# Shaping an antibody interface against a CooT family nickel-binding protein

The target is a CooT family nickel-binding protein from a Nitrososphaerales archaeon.

Target sequence: MCEFKVFSRRGEKEQEVAEDIVYAKASDKYVILRDILGLAIKIPGAVIDEVDVGSEILKLSASPIILKLNKFLKTCDRCKADRVYSDELEALWNEVKASGDEAVRELWKKYGRRKG

Starting antibody Fv, numbered sequentially along each chain: VH: DVQLQESGPSLVKPSQTLSLTCSVTGDSTKLYALSWIRKFPGNRLEYMGYVTVSGNNDYNPSLKSRISITRDTSKNQYYLDLNSVTTEDTATYYCANHKFEYWGQGTLVTVSA VL: DIVLTQSPATLSVTPGNSVSLSCRASQSVNKYLHWYQQKSHESPRLLIKAASTLNSGIPSRFSGSGSGTDFTLSINSVETEDFGMYFCQQTEESLPTFGGGTKLEIK

This is the structural model for those sequences.
Amino acid sequence: MCEFKVFSRRGEKEQEVAEDIVYAKASDKYVILRDILGLAIKIPGAVIDEVDVGSEILKLSASPIILKLNKFLKTCDRCKADRVYSDELEALWNEVKASGDEAVRELWKKYGRRKG
Amino acid sequence: DVQLQESGPSLVKPSQTLSLTCSVTGDSTKLYALSWIRKFPGNRLEYMGYVTVSGNNDYNPSLKSRISITRDTSKNQYYLDLNSVTTEDTATYYCANHKFEYWGQGTLVTVSA
Amino acid sequence: DIVLTQSPATLSVTPGNSVSLSCRASQSVNKYLHWYQQKSHESPRLLIKAASTLNSGIPSRFSGSGSGTDFTLSINSVETEDFGMYFCQQTEESLPTFGGGTKLEIK
Repeated sequence: MCEFKVFSRRGEKEQEVAEDIVYAKASDKYVILRDILGLAIKIPGAVIDEVDVGSEILKLSASPIILKLNKFLKTCDRCKADRVYSDELEALWNEVKASGDEAVRELWKKYGRRKG
Repeated sequence: DVQLQESGPSLVKPSQTLSLTCSVTGDSTKLYALSWIRKFPGNRLEYMGYVTVSGNNDYNPSLKSRISITRDTSKNQYYLDLNSVTTEDTATYYCANHKFEYWGQGTLVTVSA
Repeated sequence: DIVLTQSPATLSVTPGNSVSLSCRASQSVNKYLHWYQQKSHESPRLLIKAASTLNSGIPSRFSGSGSGTDFTLSINSVETEDFGMYFCQQTEESLPTFGGGTKLEIK
């Protein structure tokens, strides 16, 4: 049975967050990792970037914007399923945009005088 | 081999914060997450929550409003803070790796006026 | 929350006899049911993983069976060192829960 080492990247840092993982599921709030005993670790705001069976490596990327985006997309799916427009859609999208705008502003504030 | 040891006060007054430390020694590469578990009088075990080496945590919903599990990787120490305790929080507190293969010896904390 | 009900609460046995301990889950936990032993003034000790897999270093007189909601820990030819508490634990859901325990005592 393949037992994966799991790494999570947040910004420039990559850390091993789990070992002996045999199950991974992405959800709208987190990635759930389970070992052979079924014990779970939740990594919030993460997506699965890479599954390498040959090296038994699983890579995640984690960011706060991913949580906001997943909530927005889930609400879109619910509207499609119910065939009813949800008034919260614009607010959810504005939260995603605000998170992106904040990231751009912070990078400009920190590095805006140094253009490559 | 990983060794885990709980430390902290054995007596806490109601409404105060119960604060415990789990010190980790030995091969820390086998520790990816640290869990806290408590055993009440009468032998009931309750899982409290975990924190990973990277700082992610999840808590028992019944405790979520008053629990904090944190760590200091430079000291190989993990911490449990339980706010606003009552006599119902009297228990033996254990730290364990997330696979429950390595446990501390347990520390009895009594909450009493 | 998944509730685990262990029975009996107390089991008295003469060394050399065999016993079976029951754990029943309130909903299916598949095979993600584990068994622990805890002696007085000691920490829990993992015995059986995933319903039936013997943990390393555990004597072969211990065995586990079951899946879904009904699980059994069996101790073949009980030894004096086996007396103490036994707990089941489920990890099917992200919040582990434990059973109330069975006390195994000398008859």

All structures and binding outcomes here are computed predictions, with no affinity measurements behind them.

## Heavy-chain loops along the target's strands

The first mutant carries two heavy-chain replacements, K to R at position 30 and Y to M at position 50. K30, in CDR-H1, has no steady partner, while Y50, in CDR-H2, rests on target I41 and hydrogen-bonds to the backbone of target K42.

The modelled interaction gets stronger, and this mutant becomes the working design. R30 forms a salt bridge with target E19, and M50 lies against target K42. Elsewhere, heavy-chain V53 gains contact with target V17, and heavy-chain H98 loses a hydrogen bond to the backbone of target A40. Either the charge pair or the flexible methionine could help, and this comparison alone cannot separate them.

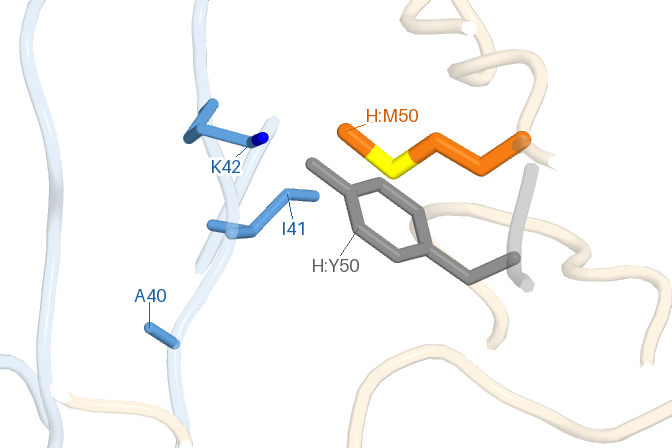
Heavy-chain Y to M at position 50, with the old side chain gray, the new one orange, and target A40, I41 and K42 blue. Dashes in these pictures mark polar contacts in a single prediction; the discussion ignores those that don't recur across predictions.

Next come heavy-chain N to I at position 57 and H to L at position 98. N57 only grazes target P44, whereas H98, in CDR-H3, sits against target I41. The modelled interaction is far weaker, and both replacements are dropped. No reliable pose emerges, so contacts cannot explain the loss.

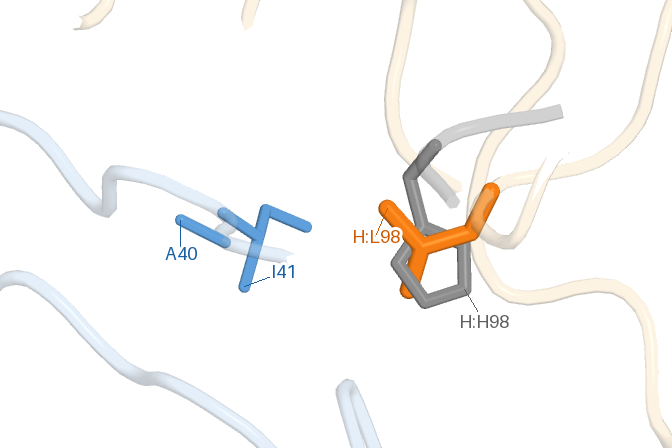
Heavy-chain H to L at position 98, with target A40 and I41.

Another mutant combines heavy-chain D to G at position 58 with light-chain S to G at position 94. D58 forms a salt bridge with target K42, which S94, in CDR-L3, just brushes. The result is a much weaker modelled interaction, and the working design stands. The complex has no dependable arrangement. Losing the charge pair is a plausible cause, although two new glycines could also loosen the loops.

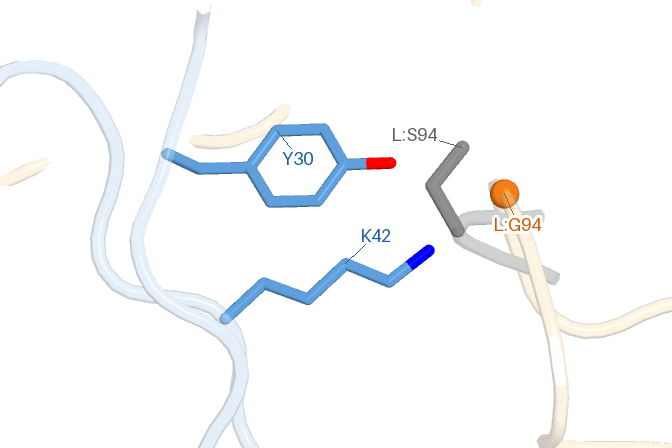
Light-chain S to G at position 94, with target Y30 and K42.

Heavy-chain H to L at position 98 is now paired with light-chain S to Q at position 94. The histidine touches target I41, and the serine skims target K42. This pair weakens the modelled interaction and is set aside. L98 still meets I41 and Q94 remains marginal, while heavy-chain V53 loses its contact with target V17. Both mutants containing L98 fare poorly, suggesting that the flat, polar histidine fits better, though neither isolates it.

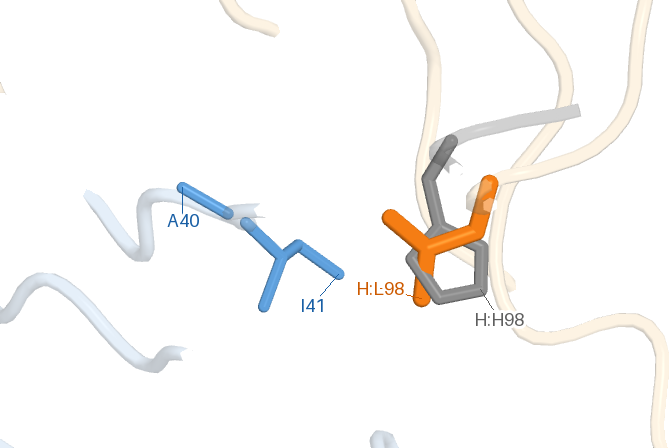
Heavy-chain H to L at position 98, beside target A40 and I41.

A single heavy-chain replacement, R to K at position 30, changes the residue paired with target E19. The modelled interaction stays about the same, so R30 remains. Lysine makes the same salt bridge, despite lying near the like charge of target K5. Either positive side chain seems adequate. Because this mutant differs from the start only by heavy-chain M50, the methionine probably accounts for much of the earlier gain.

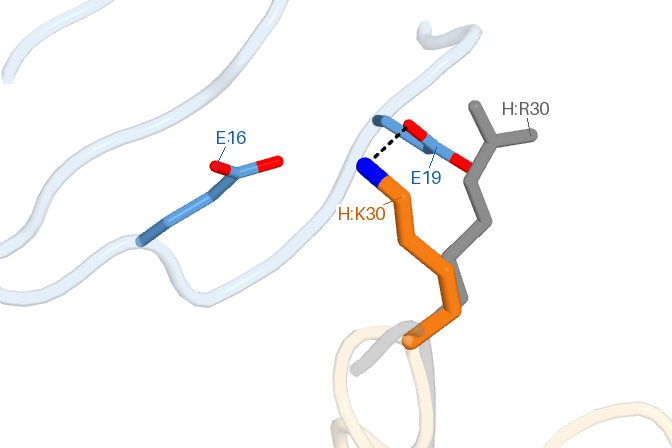
Heavy-chain R to K at position 30, with target E16 and E19.

In CDR-H2, the next replacement is heavy-chain V to W at position 53. The valine nestles against target Q15 and V17, and its backbone hydrogen-bonds to Q15. With tryptophan the modelled interaction gets weaker, and valine is retained. W53 touches both target residues but lacks the hydrogen bond. Its bulky ring may push the loop backbone out of position.

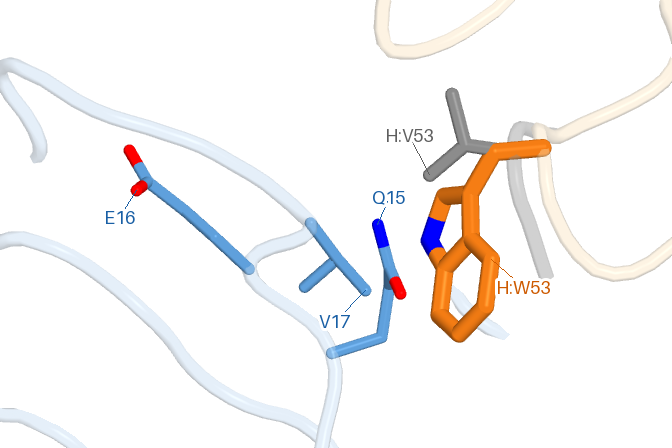
Heavy-chain V to W at position 53, with target Q15, E16 and V17.

## CDR-H2 beside target K42

Two heavy-chain neighbours change together, N to Q at position 57 and D to P at position 58. N57 has only glancing contact with target P44, while D58 pairs with target K42. The modelled interaction weakens sharply, and neither replacement is kept. Without a trustworthy pose, the new residues' contacts are unknown.

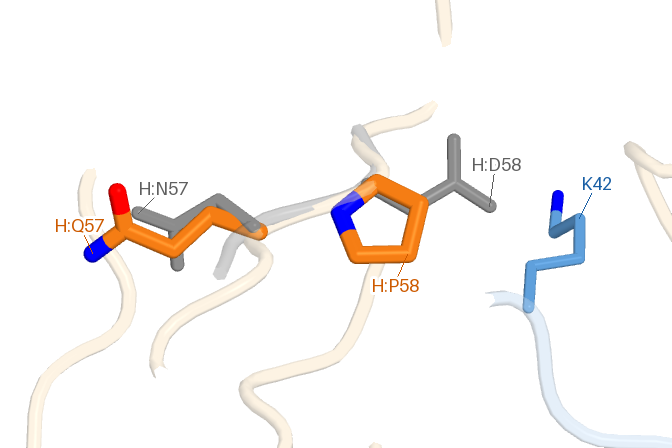
Heavy-chain N to Q at position 57 and D to P at position 58, laid onto the earlier design's pose, with target K42.

Heavy-chain D to P at position 58 is then made alone, again replacing the salt-bridge partner of target K42. Here too the modelled interaction is far weaker, leaving the working design unchanged. The pose is again uncertain, and proline by itself is enough to do the damage. It removes the charge and restricts the backbone. Since the glycine-containing mutant also suffers badly, the missing carboxylate is the simplest shared explanation.

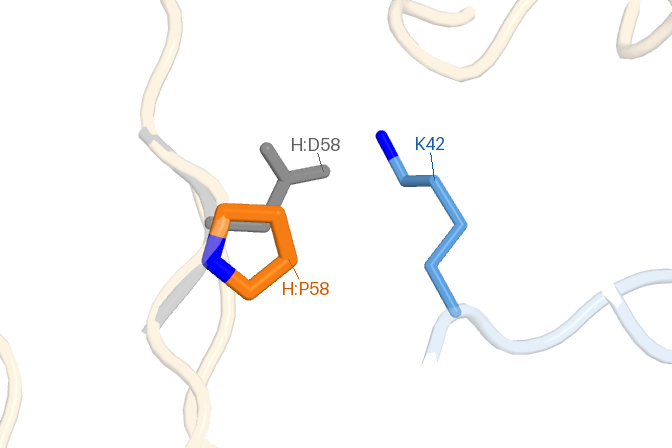
Heavy-chain D to P at position 58, laid onto the earlier design's pose, with target K42.

Heavy-chain T to E at position 52 alters a residue that scarcely reaches target I41 and K42. There is little change in the modelled interaction, and threonine stays. The longer glutamate leans on I41 and hydrogen-bonds to the K42 backbone. The cost of taking a charged group out of water may cancel the benefit of these contacts.

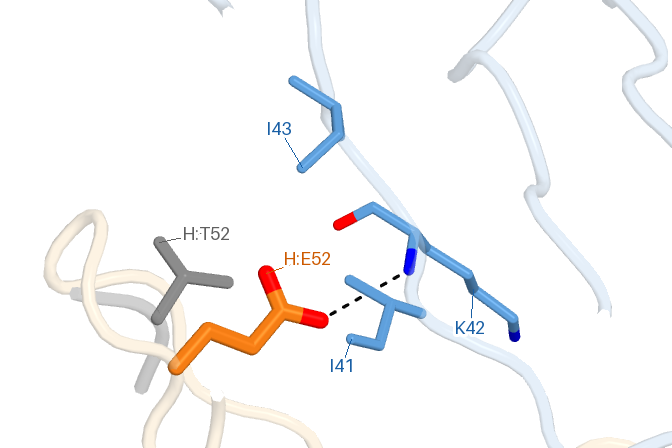
Heavy-chain T to E at position 52, with target I41, K42 and I43.

## Light-chain loops and the tip of CDR-H2

In CDR-L3, a mutant has light-chain E to Q at position 92 and E to D at position 93. E92 hydrogen-bonds through its backbone to target R34, which E93 touches only lightly. The modelled interaction is essentially unchanged, and both glutamates are retained. Q92 preserves the hydrogen bond, while D93 has no lasting contact. This tolerance is consistent with a bond made by the backbone, which different side chains can support.

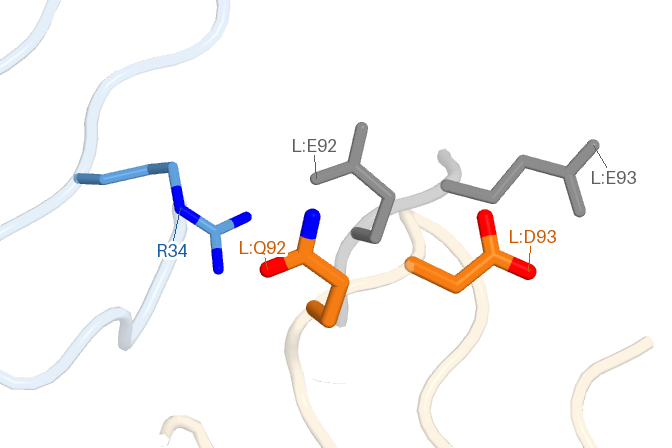
Light-chain E to Q at position 92 and E to D at position 93, with target R34.

The following pair is light-chain Y to A at position 32 and L to R at position 95. Y32, in CDR-L1, lies over target R34 and G38, and L95 has no steady partner. The modelled interaction gets weaker, so the pair is discarded. The mutant cannot be placed reliably. Removing the aromatic surface may matter, but the added charge in CDR-L3 could also be responsible.

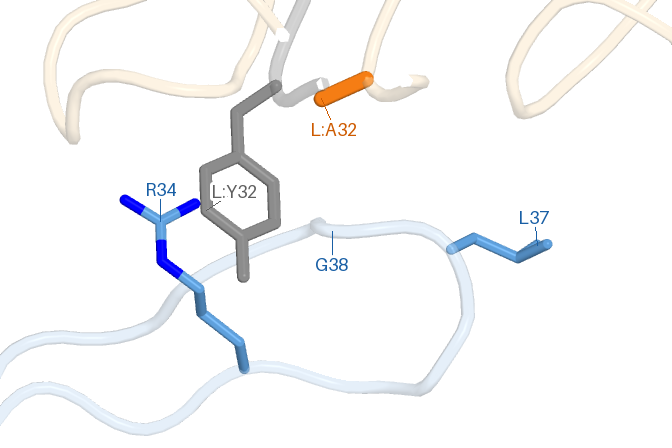
Light-chain Y to A at position 32, with target R34, L37 and G38.

Heavy-chain S to Q at position 54 comes with light-chain Y to F at position 32. S54 makes a backbone hydrogen bond to target Q15, and the tyrosine covers target R34 and G38.

Together they strengthen the modelled interaction, and both enter the working design. Q54 hydrogen-bonds to the side chain and backbone of target S8, bonds through its own backbone to target R10, and touches target Q15 and V17. Neighbouring heavy-chain V53 gives up its hydrogen bond to Q15, so losing that bond cannot fully explain the tryptophan result. F32 settles against target L37 and G38. Glutamine's reach and phenylalanine's nonpolar ring both plausibly suit their surroundings, but their contributions are not separated.

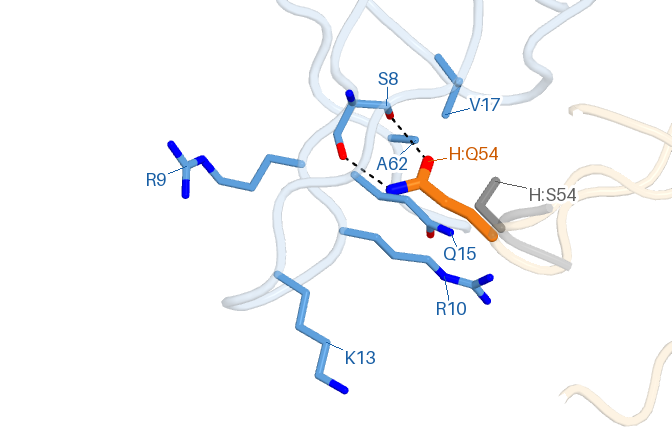
Heavy-chain S to Q at position 54, with target S8, R9, R10, K13, Q15, V17 and A62.

The next mutant has heavy-chain A to V at position 33 and N to D at position 56. A33, in CDR-H1, contacts target I41, and N56 rests on target P44.

A stronger modelled interaction results, and both replacements are carried forward. V33 meets I41 with a larger nonpolar side chain, while D56 keeps the P44 contact and adds a salt bridge to target R10. Heavy-chain M50 now also reaches I41, and heavy-chain H98 gains target L39 and A40. Snugger packing, the new charge pair, or both may underlie the gain.

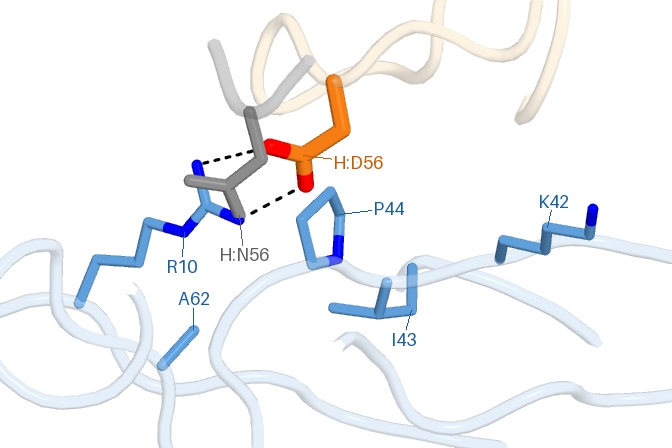
Heavy-chain N to D at position 56, with target R10, K42, I43, P44 and A62.

## CDR-L3 facing target L39 and K42

Light-chain P to L at position 96 replaces a residue with no consistent target contact. The modelled interaction gets stronger, and leucine joins the working design. L96 presses against target L39, although heavy-chain M50 loses contact with target I41 and heavy-chain H98 with target A40. This gain belongs to a single replacement. Burying one leucine against another is the likely reason, and release from proline's backbone constraint may contribute.

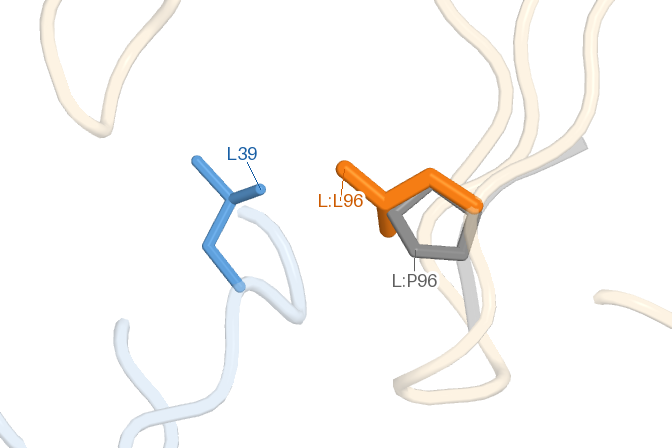
Light-chain P to L at position 96, with target L39.

Light-chain S to G at position 94 is now made alone, in a working design where the serine hydrogen-bonds to target K42. Glycine makes the modelled interaction weaker, and serine is kept. G94 has no steady contact, and a new one between heavy-chain Q54 and target S8 does not compensate. The loss probably reflects the missing hydroxyl, perhaps along with a more mobile loop.

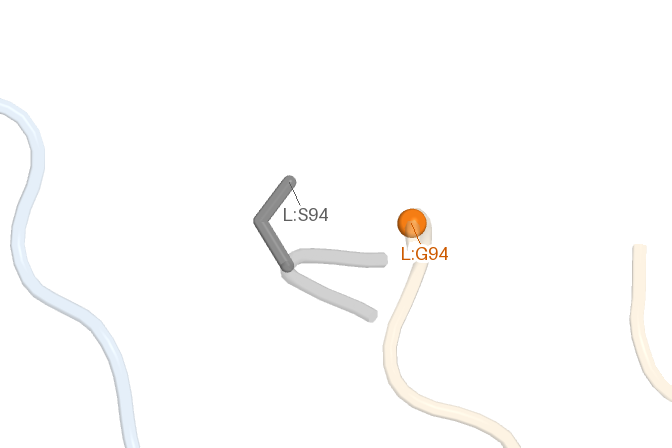
Light-chain S to G at position 94, with the old binder laid onto the new pose and no target residue near enough to draw.

## The interface as a whole

The best design carries heavy-chain R30, V33, M50, Q54 and D56, together with light-chain F32 and L96. Its modelled interaction is far stronger than that of the starting antibody, and its interface is predicted with confidence.

Final sequence: VH: DVQLQESGPSLVKPSQTLSLTCSVTGDSTRLYVLSWIRKFPGNRLEYMGMVTVQGDNDYNPSLKSRISITRDTSKNQYYLDLNSVTTEDTATYYCANHKFEYWGQGTLVTVSA VL: DIVLTQSPATLSVTPGNSVSLSCRASQSVNKFLHWYQQKSHESPRLLIKAASTLNSGIPSRFSGSGSGTDFTLSINSVETEDFGMYFCQQTEESLLTFGGGTKLEIK

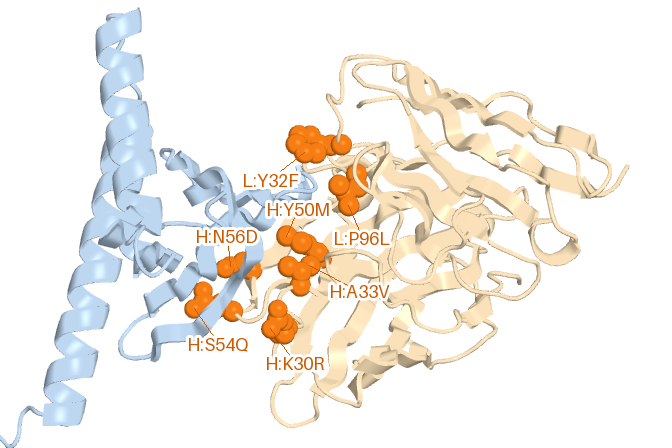
The whole final complex, with the target pale blue, the binder pale orange, and side chains that differ from the start as orange spheres.

The predictions favor nonpolar and ring-shaped side chains over the target stretch from L37 to I41. Light-chain F32 and H34 meet target L37, whose backbone hydrogen-bonds to light-chain H34 and T91. Light-chain L96 and heavy-chain F100 cover target L39, while heavy-chain V33 and H98 cover target I41.

Around this patch, they favor complementary charges. Heavy-chain D58 pairs with target K42, heavy-chain D56 with target R10, and heavy-chain K99 with target D20 and D35. Either arginine or lysine at heavy-chain position 30 serves target E19. Hydrogen-bonding side chains complete the rim, with heavy-chain Y32 at target E16 and E19, heavy-chain Q54 at target S8, and light-chain S94 at target K42.

The predictions argue most strongly against giving up heavy-chain D58 for proline, and also disfavor tryptophan at heavy-chain position 53 and glycine at light-chain position 94. Heavy-chain G58, I57 and L98 and light-chain A32, Q94 and R95 deserve caution, although the evidence against them comes only from paired replacements.